The target was a putative Se/S carrier protein-like domain-containing protein from Clostridium, possibly a single domain of it.

Target sequence: MDNSCIVVFNSSSNSIHMFKILKDQRLSVDLISTPCTISSGCSRAIKFSLSDLDKVIKSIEEDKIIVKGIYEKVYTSTAFYYKKIY

Starting antibody Fv, with heavy chain (HC) and light chain (LC) each numbered sequentially: VH: EVQLVQSGAEVKKPGESLKISCKGSGYISKRSAVGWVRQMPGEGLEWLGIIVLKDSDTKYSPSFQGQVTISVDKSINTAYLHWSSLKASDTAMYFCARSTLYLSGDKWYVLGAGPWGQGTLVTVSS VL: EIQMTQSPSTLSASVGDRVTITCRASQSVDSFLAWYQQKPGKAPKLLIYKVNVLQSGVPSRFSASGSGTEFTLTISGLQPDDFATYYCQQSYSTPYAFGQGTKVEIK

Structure prediction before any mutation:
Amino acid sequence: MDNSCIVVFNSSSNSIHMFKILKDQRLSVDLISTPCTISSGCSRAIKFSLSDLDKVIKSIEEDKIIVKGIYEKVYTSTAFYYKKIY
Amino acid sequence: EVQLVQSGAEVKKPGESLKISCKGSGYISKRSAVGWVRQMPGEGLEWLGIIVLKDSDTKYSPSFQGQVTISVDKSINTAYLHWSSLKASDTAMYFCARSTLYLSGDKWYVLGAGPWGQGTLVTVSS
Amino acid sequence: EIQMTQSPSTLSASVGDRVTITCRASQSVDSFLAWYQQKPGKAPKLLIYKVNVLQSGVPSRFSASGSGTEFTLTISGLQPDDFATYYCQQSYSTPYAFGQGTKVEIK
């Protein structure tokens, strides 16, 4: 079972800033397009493992990065959806 | 790295009050809760309760409801476990542990606890 | 209250063995299940949460699975450092009960 999360932003500058911070901590993260079910605009998100959630939250709060939220990818028998967890 | 440092061992008599502490060093997330766990000599782990640091929302195990009070001082990132009147059966090791709060709709939950404090041995004897 | 029962209570194994510990809940805990390791005189250490998510810094020889009411912790290639007592814990509903523990003895 893949326990992946995304952190979602309203601006590309915040997403790129956060992405650099997490890479400098050597976290395994990917910069992706925000799923349409979460945002109606063109925005960016960062995919990361649930196991890194505490580190990601710490970085958001310490660097005072504005985020829309953090979402967990939750699977059903045939699909998946994003559940807001932060 | 976050560490939890608990207050030192205590030797008390029945009927005395006691307040033990659990202080977070380093950065503590605003979405943190502190849980308390008891371990009697030679026994397993017993969950006592949990307090949310931000708003002091507290949940207790029914087995300990009314016997202890859990509180927090956010200004110094410290949680407390308080007995107004100790009993000999309170003799145990007491651990604190931090958990991150996660949302599910309008309800919070925790997934696991860590880091843990080093433990505080409380001995209650006449 | 949800009762958590571990089996076996004690097991003996050799270095290199594959061991499995079972945790059963008296009612569904969904996926709110964690595993801890505790060595004598030390605080518990989180190994796995959300059934199967390995905590950072925990060796990959630890794995876990399950859902609902039955869960397992597996240690593949047991090491001397793995001598300890292991606990499951549910966090679905308060009180967030622990299992009674499984002591792993290494020959």

All structures and all effects of substitutions described here were inferred from computer predictions, and none was measured.

HC Y27L was predicted to make no real difference to binding. It replaced an aromatic phenol in CDR-H1 with a smaller aliphatic side chain. Neither this variant nor the starting design could be placed reliably on the target, so there were no contacts to compare. The starting design remained the parent sequence.

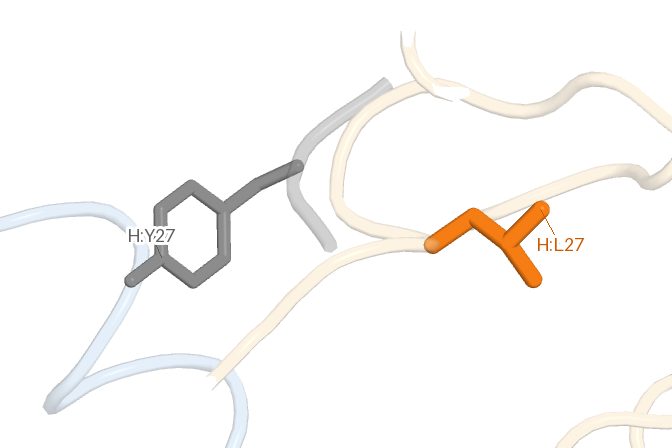
HC Y27L, with the old binder laid onto the new pose, the old side chain gray and the new one orange; target residues, blue in these close-ups, are too distant to appear. Throughout, dashed lines are the polar contacts of just the one model drawn; some don't hold up in repeat predictions, and the text doesn't count them.

The HC Y102E variant bound the target worse in the prediction. A large aromatic residue in CDR-H3 gave way to a negatively charged one, but with the binding position uncertain before and after, no particular contact could be blamed. The parent sequence kept Y102.

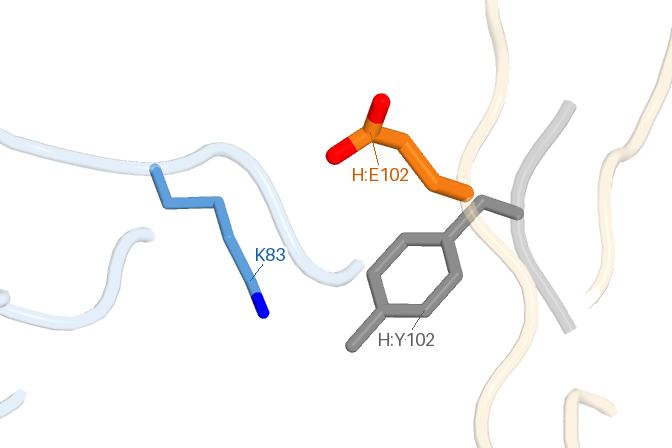
HC Y102E with target K83, the old binder laid onto the new pose.

HC T100F left the binder with weaker predicted binding. This CDR-H3 substitution removed a small side chain able to hydrogen bond and added a bulky ring. The complex was still too poorly defined to show whether either change mattered, and the substitution was dropped.

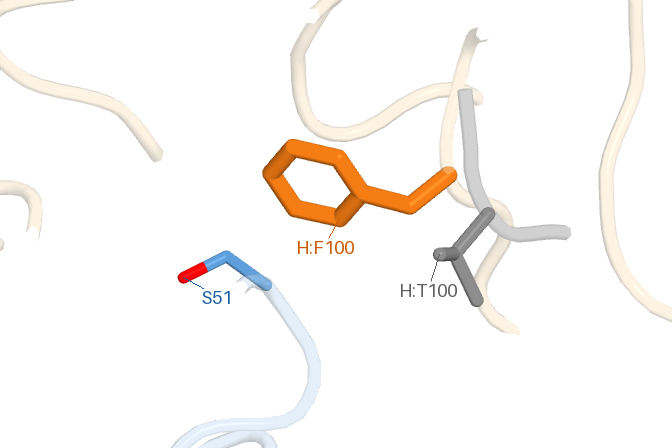
HC T100F with target S51, the old binder laid onto the new pose.

HC L103E had little effect on modelled binding. Exchanging a hydrophobic CDR-H3 residue for an acidic one is chemically drastic, yet it gave no dependable picture of the interface either. The parent sequence was unchanged.

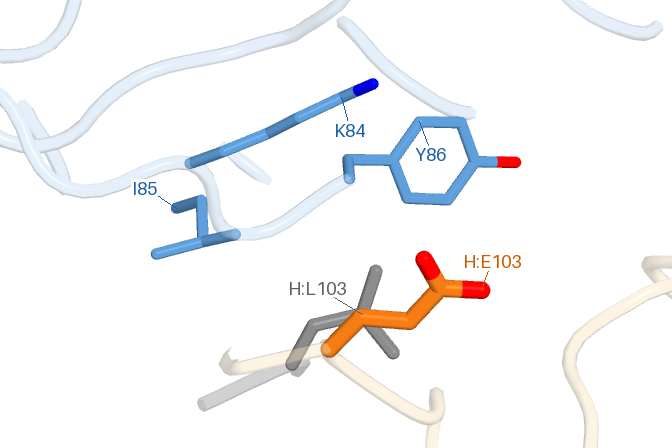
HC L103E with target K84, I85 and Y86.

For the HC L103I variant, computed binding was worse. Isoleucine is about as hydrophobic as leucine but branches next to the backbone. Since glutamate had been tolerated, backbone preference may have counted for more than hydrophobicity here, although there were no reliable contacts to support that reading. L103 stayed.

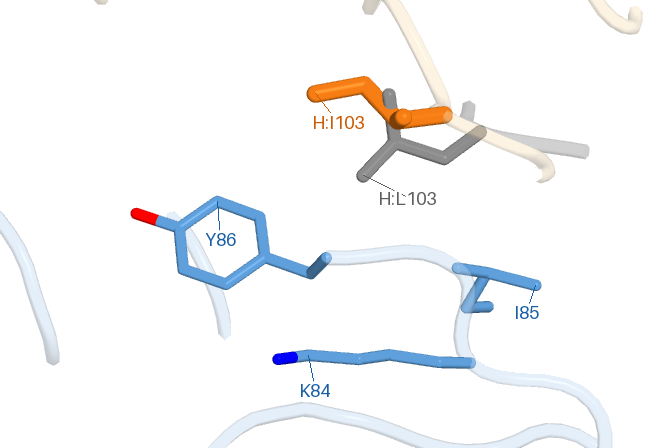
HC L103I with target K84, I85 and Y86.

LC V53L left the binder holding the target less tightly in the model. It lengthened a hydrophobic side chain in CDR-L2 by one carbon. The placement of the antibody remained unresolved, so the loss had no structural explanation, and valine was retained.

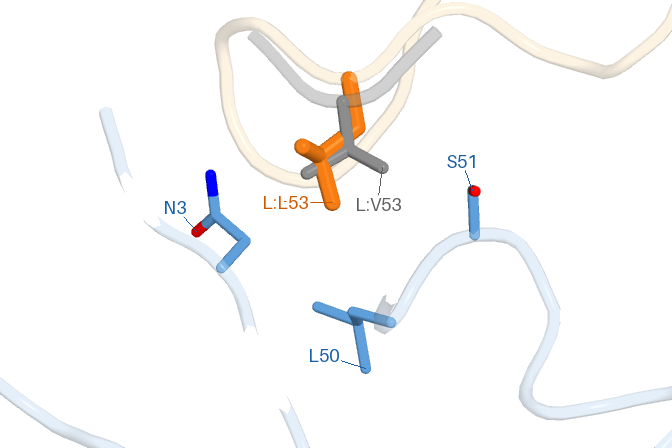
LC V53L with target N3, L50 and S51.

HC Y102R was predicted to impair binding, again without a trustworthy complex to inspect. Both a negative and a positive residue had now fared worse than tyrosine at this CDR-H3 position, which suggested a preference for the neutral aromatic ring over either charge. The substitution was discarded.

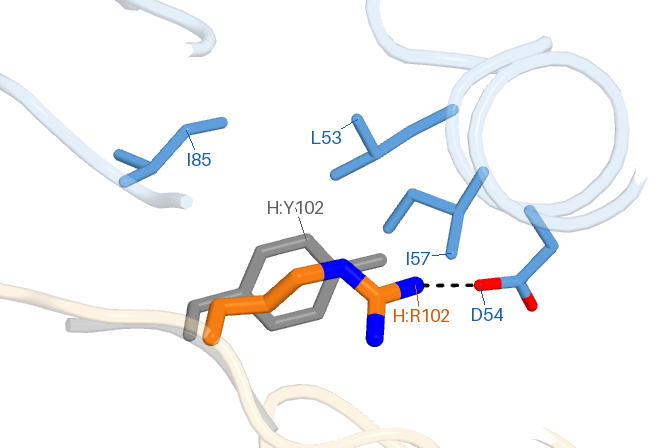
HC Y102R with target L53, D54, I57 and I85.

The HC G114A + LC Y49F variant bound the target far better in the prediction, and the antibody now took up a well-defined position. LC F49, a framework residue just before CDR-L2, rested against L50 and S51 in a target loop. Losing the tyrosine hydroxyl may have made the ring a better neighbor for the leucine. HC A114 made no consistent contact with the target, but replacing glycine could have stiffened CDR-H3. Neither substitution was tested alone, so the gain belonged to the pair, and both entered the parent sequence.

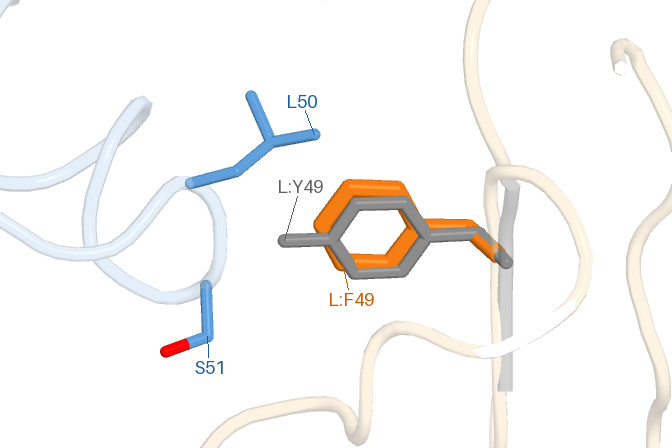
LC Y49F with target L50 and S51.

LC L54I left predicted binding about as tight as before. Leucine and isoleucine at this CDR-L2 position each only grazed target S51, so there was apparently little for a change in branching to disturb. The parent sequence kept L54.

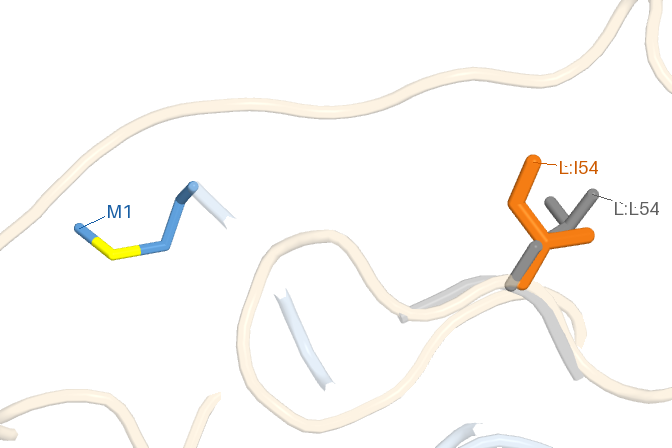
LC L54I with target M1.

HC Y27F made no appreciable difference to computed binding. Y27 lay against E61 and E62 on a target helix and formed a hydrogen bond to E61. Phenylalanine gave up that bond, but still covered both glutamates and also reached target K58. The hydroxyl therefore seemed dispensable, perhaps because an exposed hydrogen bond gains little over one made with water. Y27 was retained.

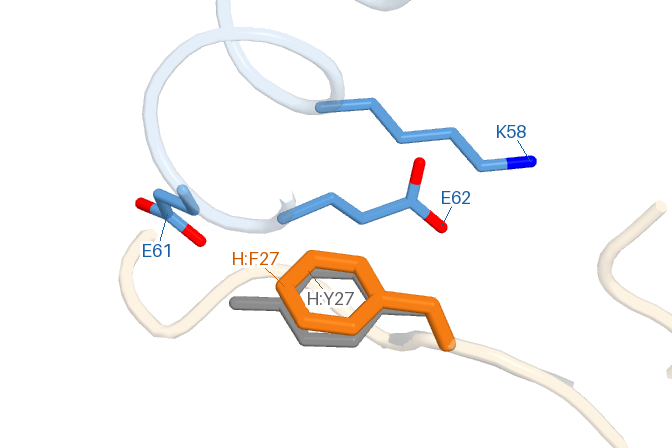
HC Y27F with target K58, E61 and E62.

With the LC F49L variant, modelled binding was worse. Leucine still met target L50 but no longer reached S51. The effect also spread to CDR-H3, where HC Y102 lost a hydrogen bond to target K83 and HC L103 lost its backbone-to-backbone hydrogen bond with target I85. The flat ring may have helped seat the whole Fv in a way the smaller side chain could not. F49 stayed in the parent sequence.

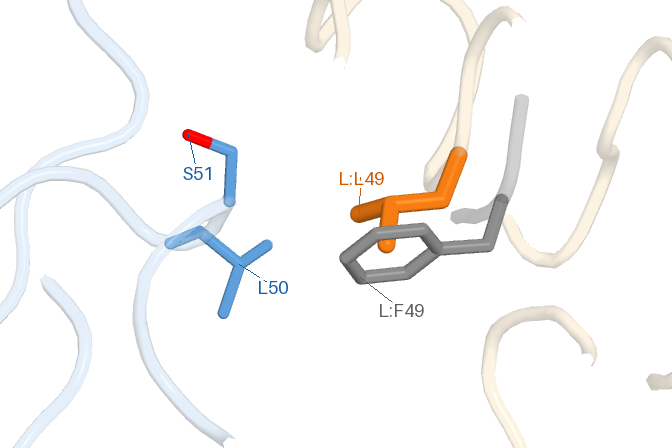
LC F49L with target L50 and S51.

HC S29I left the binder with tighter predicted binding. In CDR-H1, the serine had formed a hydrogen bond to target E61, whereas isoleucine settled against D54, I57 and K58 along the target helix. E61 gained a different partner in the backbone of HC R31. A nonpolar residue plausibly suited the surface offered by I57 and the carbon chain of K58, and the loop backbone may have made up for the lost hydroxyl. This variant became the parent sequence.

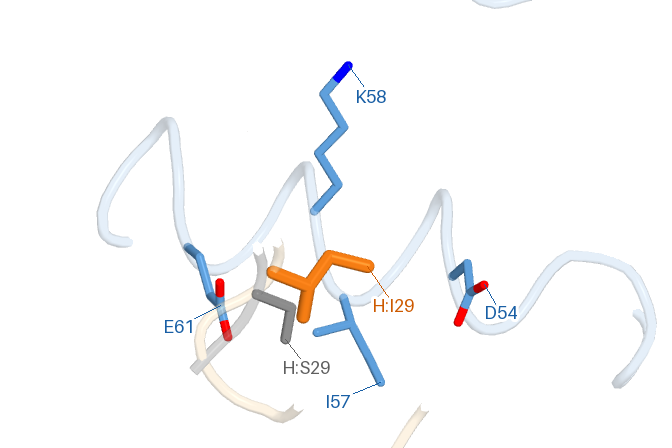
HC S29I with target D54, I57, K58 and E61.

LC L54V was expected to have essentially no effect on binding. Like leucine and isoleucine, the shorter valine made only glancing contact with target S51. The similar results for all three suggested that this position sat at the rim of the interface. The substitution was not carried forward.

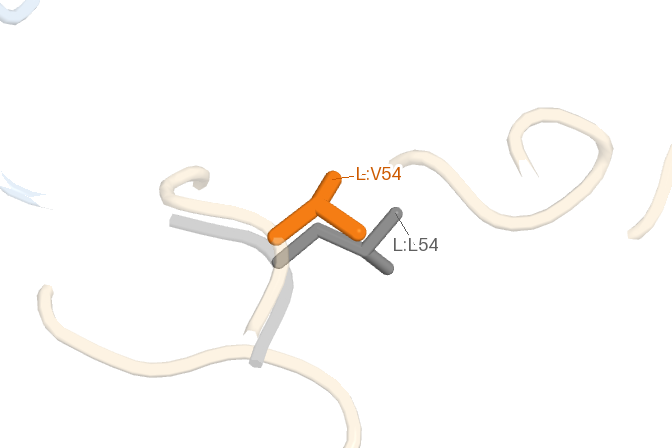
LC L54V, with no target residue near enough to be drawn.

The HC I29A variant bound the target about the same in the prediction. Alanine gave up the close fit of isoleucine against target D54, I57 and K58, and only brushed I57, K58 and E61. Other contacts shifted as well. HC R31 came to rest on target I57, and HC T100 lay against target L53 and D54 instead of hydrogen bonding to D54. HC K30 lost its close fit against target E61, and LC K50 lost its salt bridge with target E72.

These gains and losses may have balanced out. Because so small a residue matched isoleucine, the earlier improvement possibly owed more to removing the serine hydroxyl than to adding bulk. The parent sequence kept I29.

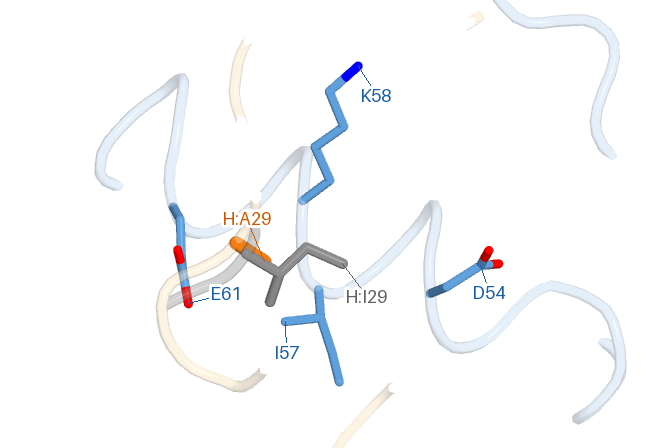
HC I29A with target D54, I57, K58 and E61.

HC K30N left the binder with far weaker computed binding. The CDR-H1 lysine had lain against target E61 and formed a hydrogen bond to it through its backbone. Asparagine scarcely reached E61, and the neighboring backbone bond from HC R31 disappeared too. The long, positive side chain may have helped hold the loop beside the glutamate, or asparagine may have favored another backbone shape. Either way, a side-chain substitution had undone main-chain contacts, and it was rejected.

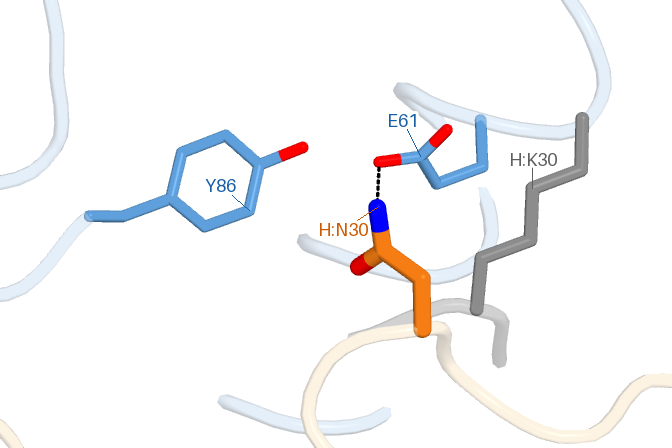
HC K30N with target E61 and Y86.

HC R31N was predicted to improve binding. Both residues formed a backbone hydrogen bond to target E61 and sat against Y86 on a target strand, so the contacts did not explain the gain. They did suggest that this CDR-H1 position had no need of arginine's length or charge, and a shorter side chain may have been easier to accommodate. N31 was adopted into the parent sequence.

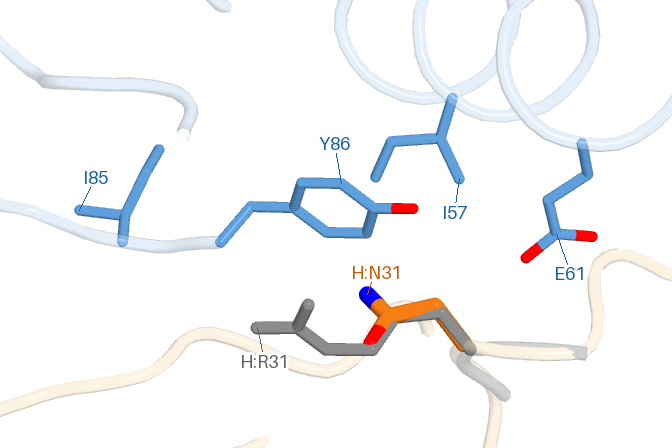
HC R31N with target I57, E61, I85 and Y86.

The HC R98G + HC Y102P variant bound the target far worse in the model and no longer had a reliable position on it. In CDR-H3, R98 had formed a salt bridge with target D54, while Y102 had hydrogen bonded to target E72 and lain across E72, K83 and I85. Glycine and proline could supply neither the charge nor the aromatic ring and hydroxyl, and both can reshape a loop. Their separate contributions could not be told apart, and neither was kept.

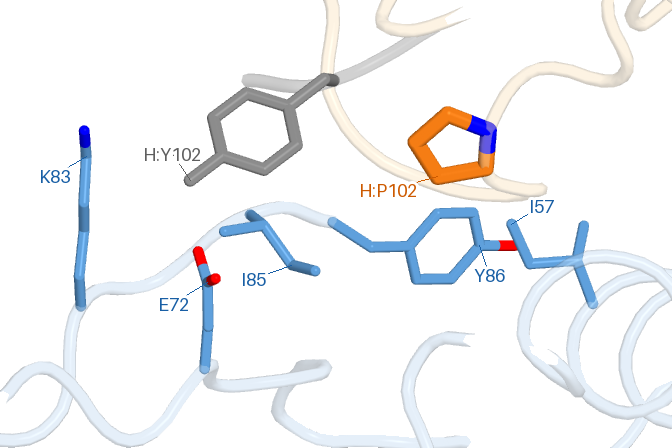
HC Y102P with target I57, E72, K83, I85 and Y86, the variant laid onto the earlier design's pose.

The best design overall carried HC S29I + HC R31N + HC G114A + LC Y49F. It had a confidently modelled interface and was predicted to bind far better than the starting design.

Final sequences: VH: EVQLVQSGAEVKKPGESLKISCKGSGYIIKNSAVGWVRQMPGEGLEWLGIIVLKDSDTKYSPSFQGQVTISVDKSINTAYLHWSSLKASDTAMYFCARSTLYLSGDKWYVLGAAPWGQGTLVTVSS VL: EIQMTQSPSTLSASVGDRVTITCRASQSVDSFLAWYQQKPGKAPKLLIFKVNVLQSGVPSRFSASGSGTEFTLTISGLQPDDFATYYCQQSYSTPYAFGQGTKVEIK

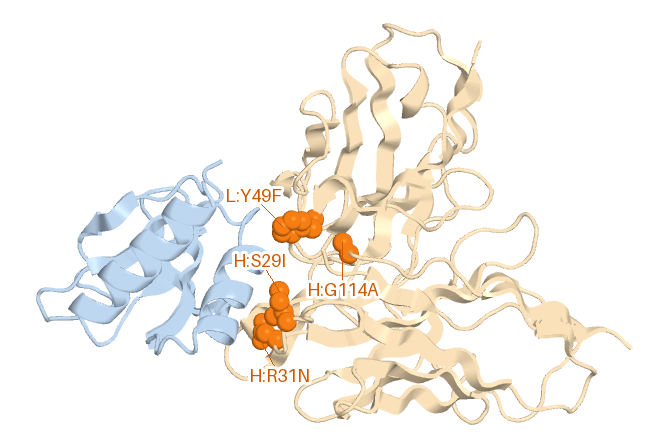
The whole final complex, with the target pale blue, the binder pale orange and the side chains that differ from the start shown as orange spheres.

The predictions favored a binder that engaged three parts of this target. On the helix running through D54 to E62, target E61 accepted backbone hydrogen bonds from HC K30 and N31. Lysine was strongly preferred to asparagine at HC 30, whereas asparagine was preferred to arginine at HC 31. HC 29 suited a nonpolar residue, large or small, beside target I57 and K58, and either tyrosine or phenylalanine served at HC 27. Target D54 was met by the positive charge of HC R98 and a hydrogen bond from HC T100.

On the target strands, the predictions favored tyrosine at HC 102, with its ring across K83 and I85 and a hydrogen bond to E72. The HC L103 backbone paired with target I85, and the positive LC K50 formed a salt bridge with target E72. At the target loops, phenylalanine was favored at LC 49 against L50, having arrived together with HC A114. LC V53 sat against target N3, L50 and S51, and LC N52 hydrogen bonded to N3, while LC 54 accepted any of the aliphatic residues tried.

The changes most strongly disfavored were HC K30N and the joint replacement of HC R98 and Y102 with glycine and proline, and leucine at LC 49 also did worse. Charged residues at HC 102, phenylalanine at HC 100, isoleucine at HC 103 and leucine at LC 53 were disfavored too, though on weaker evidence, since they were tested before the antibody had a settled position on the target.